# Fitting a minibinder to the sheet of S-adenosylmethionine decarboxylase

The surface this binder covers consists mostly of β-strands, where hydrophobic side chains lie among histidines, small polar groups and scattered charges. It belongs to the S-adenosylmethionine decarboxylase proenzyme from Pseudonocardiaceae, and the 66-residue binder meets it with three helices.

Target sequence: MSAVPGTVQTVGLFAGQHVLAELEGVDPALLDDEPFLRRTLAEVLDLAGATVCDVISKQFEPQGVTVLALLSESHASVHTYPERGALFVDVFTCGTRAKPERAVELLTEALRPTSAQVQTINRGEAEAPADGHREGAS

Starting binder sequence: SNPPSRSERLARSPAYRRFMDAPEELIRKKREADASGGDEELRVTDADIEHFVRTMDDLAAVFRAQ

Co-folded model of the target and the binder:
């Protein structure tokens, strides 16, 4: 078999969802705690159905933390502003197993902000499958 | 026709486009560095991370202004 790897046209198979959020009114001590932020981001992503493959992070001077999580087919990140009690988060997932809005919801529960602004960007084709009533079980 | 939503304006912004390129570049460099056994020329640098953070800062500013 000497098959050339086929060129496959995949329309709508890589639909994704990108949730962006800014959380405000967060305890500045949590926002400057790199080990806590690394663990917490990985935990909320796992609970939301994502697989965390790797994590890159940096503690900045005089303050502030960035965490970038590599997911199996995407990424998520946070960058904190302890001086403002705020952080910006992005969670991008492909497919339907991982739920990026759930990840941001869980992160919000862990950080207990006084306010949150959330926007969801749908990327690629997000059509529902054709409706069917072939599930006859009750 | 309705005006574009806040999320559509964010998705069309130059800041969003620059941000979407940055994490994949960082992740690729980290994988290459790990695979090379820590070759100094392949390591993710502070400048790389600072560039990524700058794209996040820019996006956050656009997000806040929306």
């Amino acid at each position: 078999m000497s098959a050339v790897p086929g060129t496959v046209q995949t329309v709508g198979l890589f639909a994704g969802q990108h949730v962006l959020a800014e959380l405000e009114g967060v305890d500045p001590a949590l926002l400057d705690d790199e080990p806590f932020l690394r663990r917490t981001l990985a935990e909320v992503l796992d609970l939301a159905g994502a697989t965390v493959c790797d994590v890159i992070s940096k503690q900045f001077e005089p303050q502030g933390v960035t965490v970038l999580a590599l997911l199996s087919e995407s990424h998520a990140s946070v960058h904190t502003y302890p001086e403002r009690g705020a952080l910006f988060v992005d969670v991008f997932t492909c497919g339907t197993r991982a739920k990026p809005e759930r990840a941001v919801e869980l992160l919000t529960e862990a950080l207990r902000p006084t306010s949150a602004q959330v926007q969801t960007i749908n990327r690629g084709e997000a059509e529902a499958p054709a409706d069917g009533h072939r599930e006859g079980a009750s | 026709s309705n005006p574009p939503s806040r999320s559509e304006r964010l998705a069309r912004s130059p800041a969003y486009r620059r941000f979407m390129d940055a994490p994949e570049e960082l992740i690729r460099k980290k994988r290459e560095a790990d695979a090379s056994g820590g070759d100094e020329e392949l390591r993710v640098t502070d400048a790389d991370i600072e560039h990524f953070v700058r794209t996040m800062d820019d996006l956050a500013a656009v997000f806040r202004a929306q």

Every structure and effect reported here comes from computational prediction rather than measurement. Each design adds mutations to the baseline, the best binder so far, and is compared with it.

## Design 1: E24P/M56K

Does E24P/M56K reduce how well the binder holds the target?

Result: No, the predicted hold becomes firmer, and both mutations enter the baseline. In helix 3, Met56 lies against target Ser77, Val78 and His79. Lys56 keeps these contacts, reaches target Phe88, hydrogen-bonds to Ser77 and forms a salt bridge with Asp90. Position 24, in helix 2, makes no lasting contact either way. Lysine's greasy stem and charged tip plausibly suit this mixed patch, though the mutations are not tested separately.

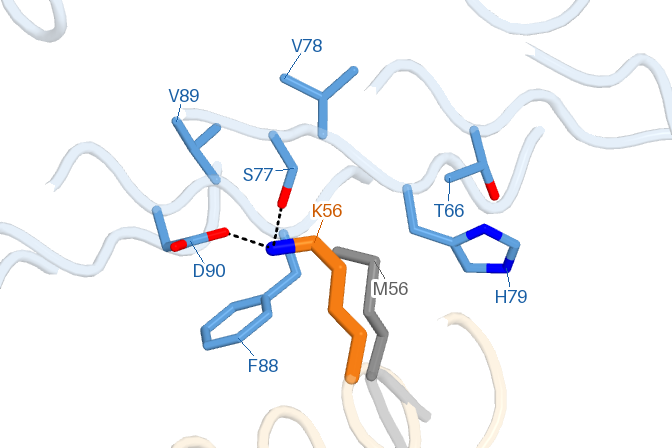
M56K, with the old side chain gray, the new one orange, and target residues including Ser77, Phe88 and Asp90 blue. Each close-up shows one of several predicted models, with close polar atoms joined by dashes; the text follows the consensus of the predictions, so the two can differ.

## Design 2: F63L

Would F63L be likely to compromise the binder's hold?

Result: Yes, predicted binding falls sharply, so Phe63 stays. Its ring, on helix 3, spans target Leu20 to Glu22, Phe88, and Gln117 to Gln119. Leucine reaches only Phe88 and Gln119, suggesting that bridging these strands takes a broad side chain.

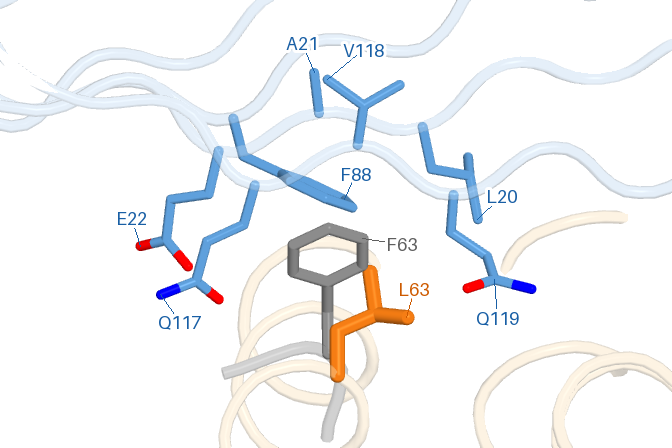
F63L beside target Leu20, Glu22, Phe88 and Gln119.

## Design 3: R6H

Briefly, what does R6H do to binding?

Result: It greatly impairs predicted binding and is dropped. Arg6, in helix 1, only grazes target Gln119, yet the histidine variant cannot be placed reliably on the target. That light contact does not explain so large a loss.

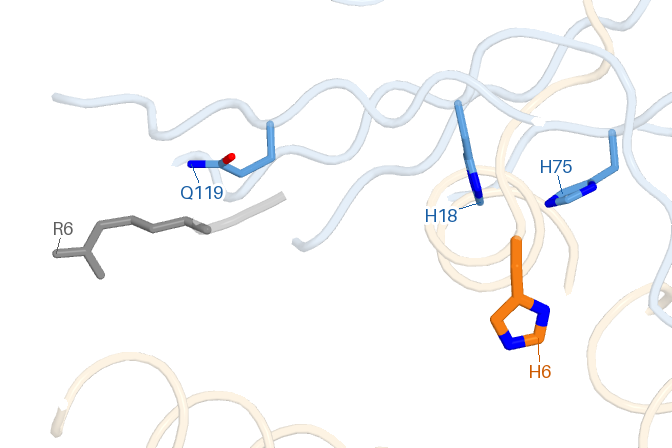
R6H laid onto the baseline pose, with target His18, His75 and Gln119.

## Design 4: F19N/R31Q

Does F19N/R31Q loosen the binder's grip?

Result: Yes, the modelled grip weakens, and the baseline stands. In helix 2, Phe19 rests against target His18 and Asp90, whereas asparagine just brushes Asp90. Gln31 gives up arginine's faint contact with target Leu71 and Ser72. Lost aromatic packing is a plausible cause, but either mutation could contribute.

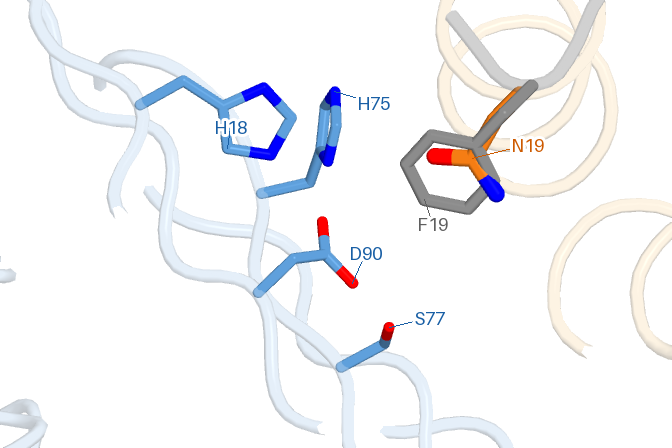
F19N near target His18, His75, Ser77 and Asp90.

## Design 5: Y16H

Is Y16H likely to undermine the hold on the target?

Result: Yes, the computed hold is far weaker, so Tyr16 remains. This helix 2 residue hydrogen-bonds to target His18 and nestles against it and Ile121. With histidine, the binder's placement becomes uncertain. The shorter, more polar ring probably cannot do both jobs.

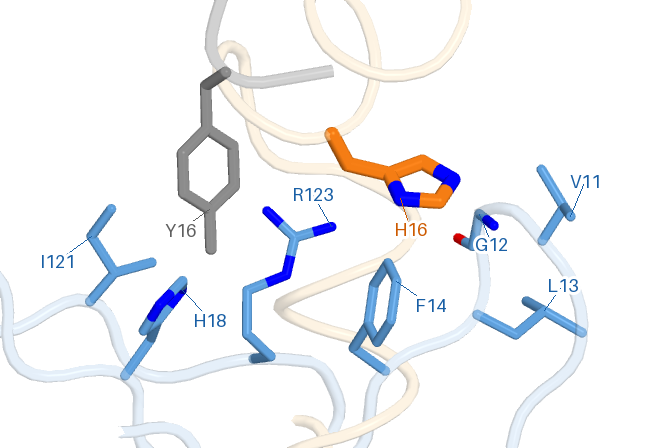
Y16H overlaid on the baseline pose, with target His18, Ile121 and Arg123.

## Design 6: Y16L/K56A

In short, how does Y16L/K56A affect binding?

Result: Predicted binding suffers, and neither mutation is kept. Leu16 loses the hydrogen bond and only skims target His18 and Ile121. Ala56 retains contact with target His79 alone, giving up the bonds to Ser77 and Asp90. Both sites lose interactions, so the cost cannot be assigned to one.

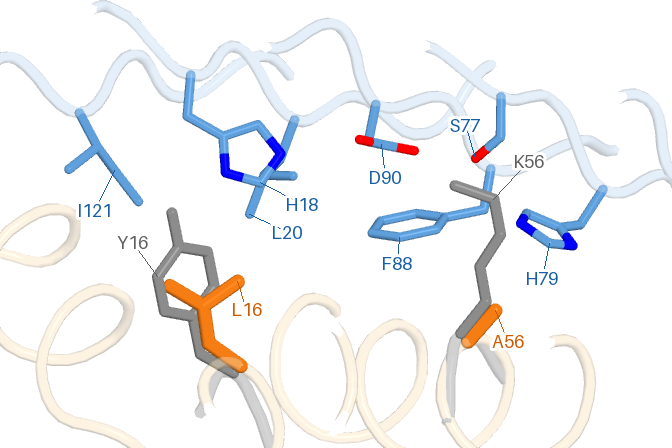
Y16L/K56A among target His18, Ser77, His79, Asp90 and Ile121.

## Design 7: Y16Q/D57M

Does Y16Q/D57M weaken the binder's attachment?

Result: Yes, severely in the prediction, and the pair is discarded. Glutamine removes the ring that meets target His18 and Ile121, while methionine removes the helix 3 carboxylate that hydrogen-bonds to target Tyr81. No dependable bound arrangement emerges, and the separate costs are unknown.

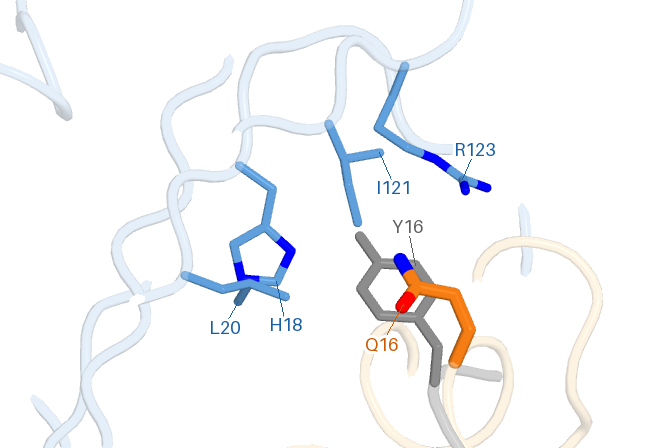
Y16Q superimposed on the baseline pose, with target His18, Leu20, Ile121 and Arg123.

## Design 8: F52H

Would F52H be expected to compromise the grip?

Result: Yes, the expected grip is weaker, so Phe52 stays. From helix 3 it covers target Thr66, Leu68 and Ser77, all of which histidine scarcely reaches. A larger, less polar ring seems better suited to the surface around Leu68.

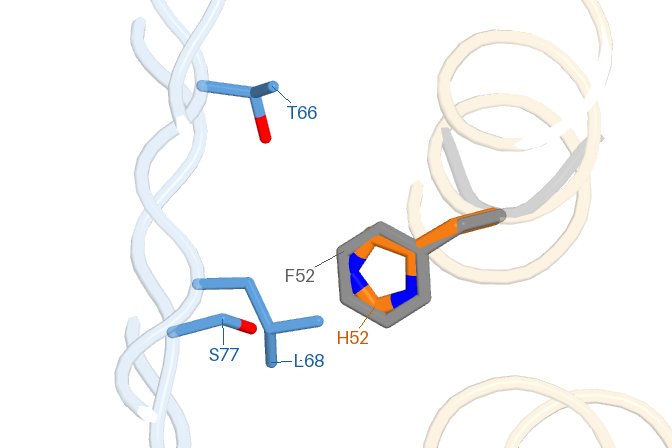
F52H facing target Thr66, Leu68 and Ser77.

## Design 9: F19S/R31Y

Briefly, what does F19S/R31Y mean for binding?

Result: It impairs computed binding, leaving the baseline unchanged. Ser19 has no stable contact to replace those with target His18 and Asp90, and Tyr31 merely brushes target Cys53. Binder Lys56 also loses its hydrogen bond to target Ser77. As in design 4, the loss of Phe19 is suspect, but Arg31 changes too.

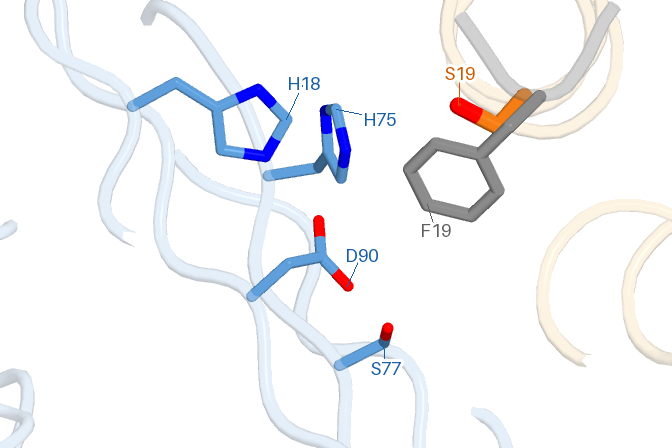
F19S near target His18, His75, Ser77 and Asp90.

## Design 10: D46E/A60I

Does D46E/A60I reduce the binder's hold?

Result: Yes, the predicted hold is reduced, and both helix 3 mutations are dropped. Glu46 loses the salt bridge that aspartate makes with target Lys58. Ile60 adds target Tyr81 to alanine's contact with Phe88, while binder Lys56 loses its packing against target Ser77. The extra bulk may disturb how the helix sits.

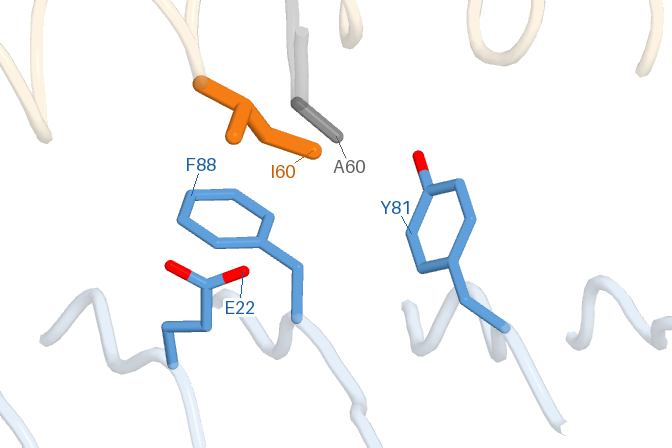
A60I beside target Glu22, Tyr81 and Phe88.

## Design 11: D46E/A60V

Is D46E/A60V likely to compromise attachment?

Result: Yes, modelled attachment weakens, and the baseline stands. This time Glu46 keeps the bridge to target Lys58, so a broken bridge cannot explain both losses. Val60 touches target Tyr81 and Phe88, and binder Lys56 again sheds packing, here with target Ser77 and Val78, despite a new hydrogen bond to the Ser77 backbone. Crowding at position 60 fits both designs, although neither isolates it.

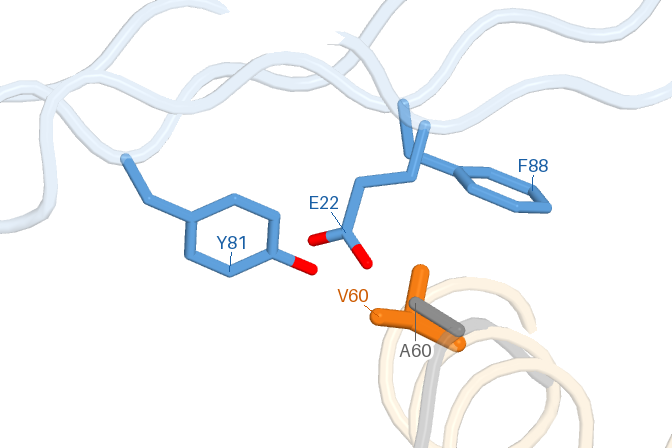
A60V beside target Glu22, Tyr81 and Phe88.

## Design 12: P23A

In brief, how does binding respond to P23A?

Result: Predicted binding improves, and P23A joins E24P/M56K in the baseline. Both proline and alanine sit against target His75, but now binder Ile27 also reaches His75, and binder Leu59 regains the contact with target Leu20 lost in design 1. Removing proline's backbone constraint may let helix 2 settle more closely.

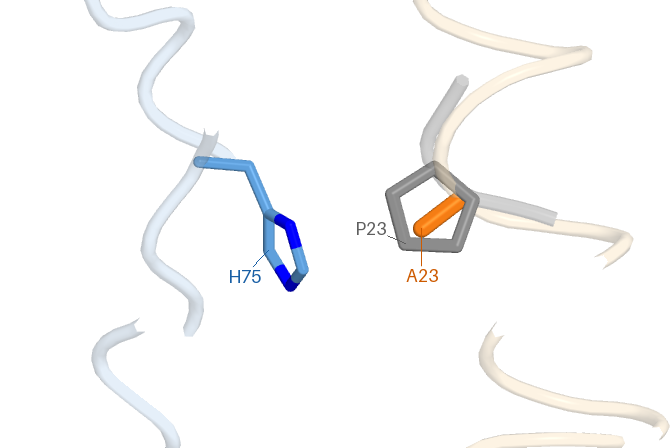
P23A next to target His75.

## Design 13: D46S/L59R

Does D46S/L59R loosen the hold on the target?

Result: Yes, the computed hold is much looser, and the pair is rejected. The binder has no trustworthy placement. Ser46 lacks the charge to pair with target Lys58, and Arg59 brings a charge to where leucine, in helix 3, meets hydrophobic target Leu20 and Phe88. Either change could be costly.

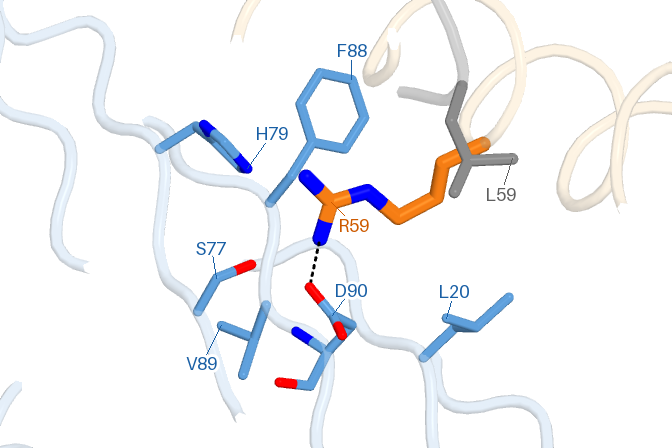
L59R among target Leu20, His79, Phe88 and Asp90.

## Design 14: K30Y

Would K30Y be likely to weaken the grip?

Result: Unlikely; the predicted grip stays about the same, and the baseline keeps Lys30. This helix 2 lysine forms a salt bridge with target Asp54 and lies along Ile56 and Leu70. Tyrosine preserves that packing and hydrogen-bonds to Asp54, apparently an even trade.

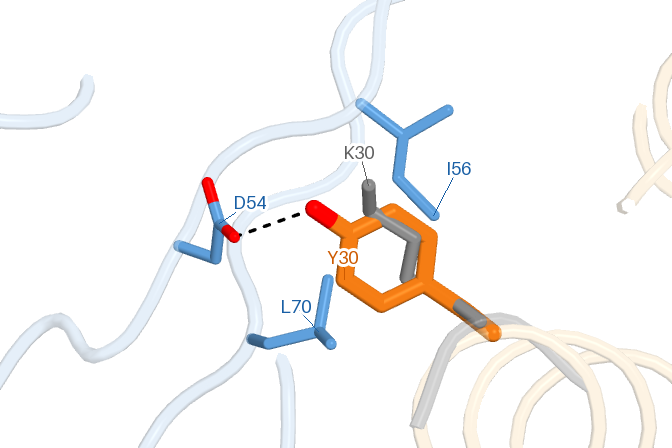
K30Y with target Asp54, Ile56 and Leu70.

## Design 15: S7E/R64H

Briefly, what does S7E/R64H do to binding?

Result: It has little predicted effect and is not carried forward. In helix 1, Ser7 hydrogen-bonds with target Gln119 and Thr120, whereas Glu7 touches Ile121 and bonds to the Asn122 backbone. In helix 3, His64 replaces arginine's salt bridge to target Glu22 with a hydrogen bond and packing, and avoids the like charge of target Arg84. Gains and losses may cancel.

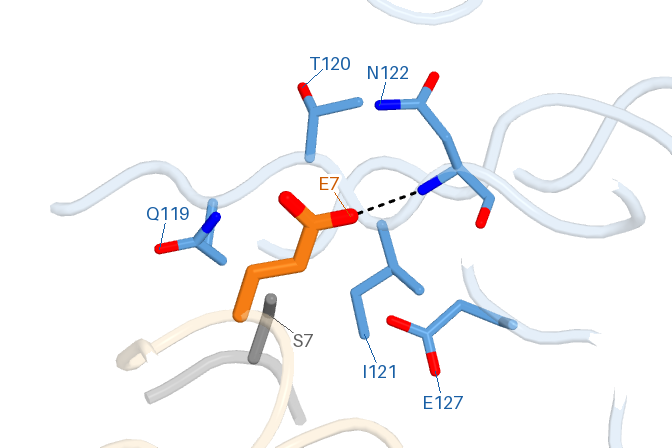
S7E alongside target Gln119, Thr120, Ile121 and Asn122.

## Design 16: K56R

Does K56R reduce how firmly the binder holds on?

Result: Yes, the modelled hold drops steeply, so Lys56 stays. Arginine keeps the bonds to target Ser77 and Asp90 and adds one to the Phe88 backbone, but loses contact with His79. Binder Leu26 also parts from target Ile56. The bulkier tip may fit poorly, though these contacts do not account for the size of the drop.

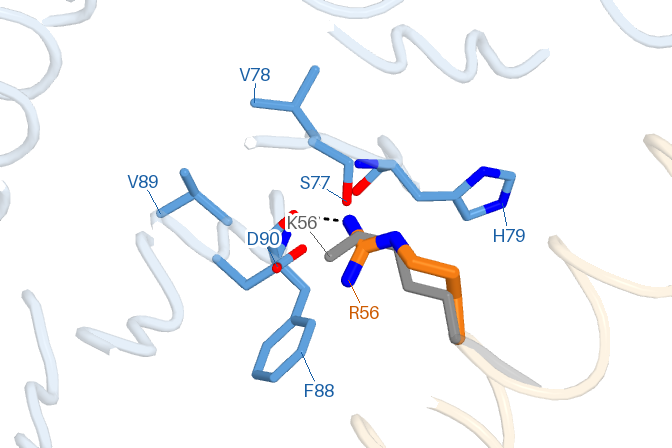
K56R among target Ser77, His79, Phe88 and Asp90.

## What this target wants from a binder

The best binder overall is design 12, carrying P23A/E24P/M56K, which is predicted to bind far better than the starting sequence.

Final binder sequence: SNPPSRSERLARSPAYRRFMDAAPELIRKKREADASGGDEELRVTDADIEHFVRTKDDLAAVFRAQ

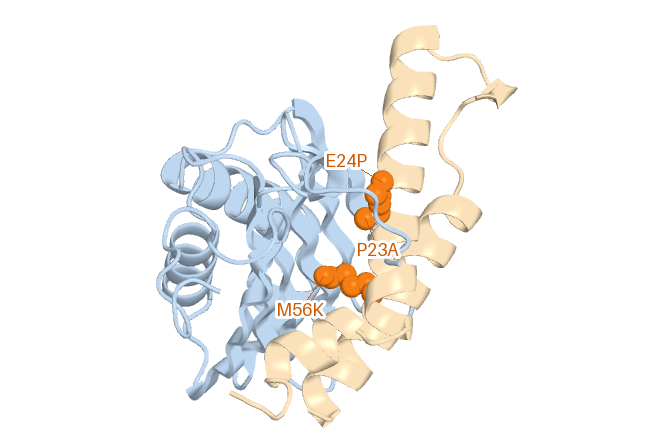
The final complex, with the target pale blue, the binder pale orange and the P23A/E24P/M56K side chains as orange spheres.

The predictions favor large aromatic side chains at three binder positions: Tyr16 against target His18 and Ile121, Phe52 over target Leu68, and Phe63 across the strands bearing target Leu20, Phe88 and Gln119. They also favor binder Lys56 beside target Ser77 and Asp90, and alanine over proline at binder position 23. Binder Arg6 is strongly preferred to histidine, for unclear reasons.

Paired mutations give more tentative support to the binder's aromatic Phe19, hydrophobic Leu59, small Ala60, and acidic Asp46 and Asp57. Binder position 30, and positions 7 and 64 changed together, tolerate the tested replacements, which still make hydrogen bonds.

The predictions argue against shrinking the aromatic anchors or making them more polar, against treating arginine as equivalent to lysine at position 56, and, less certainly, against charge at position 59 or branched bulk at position 60.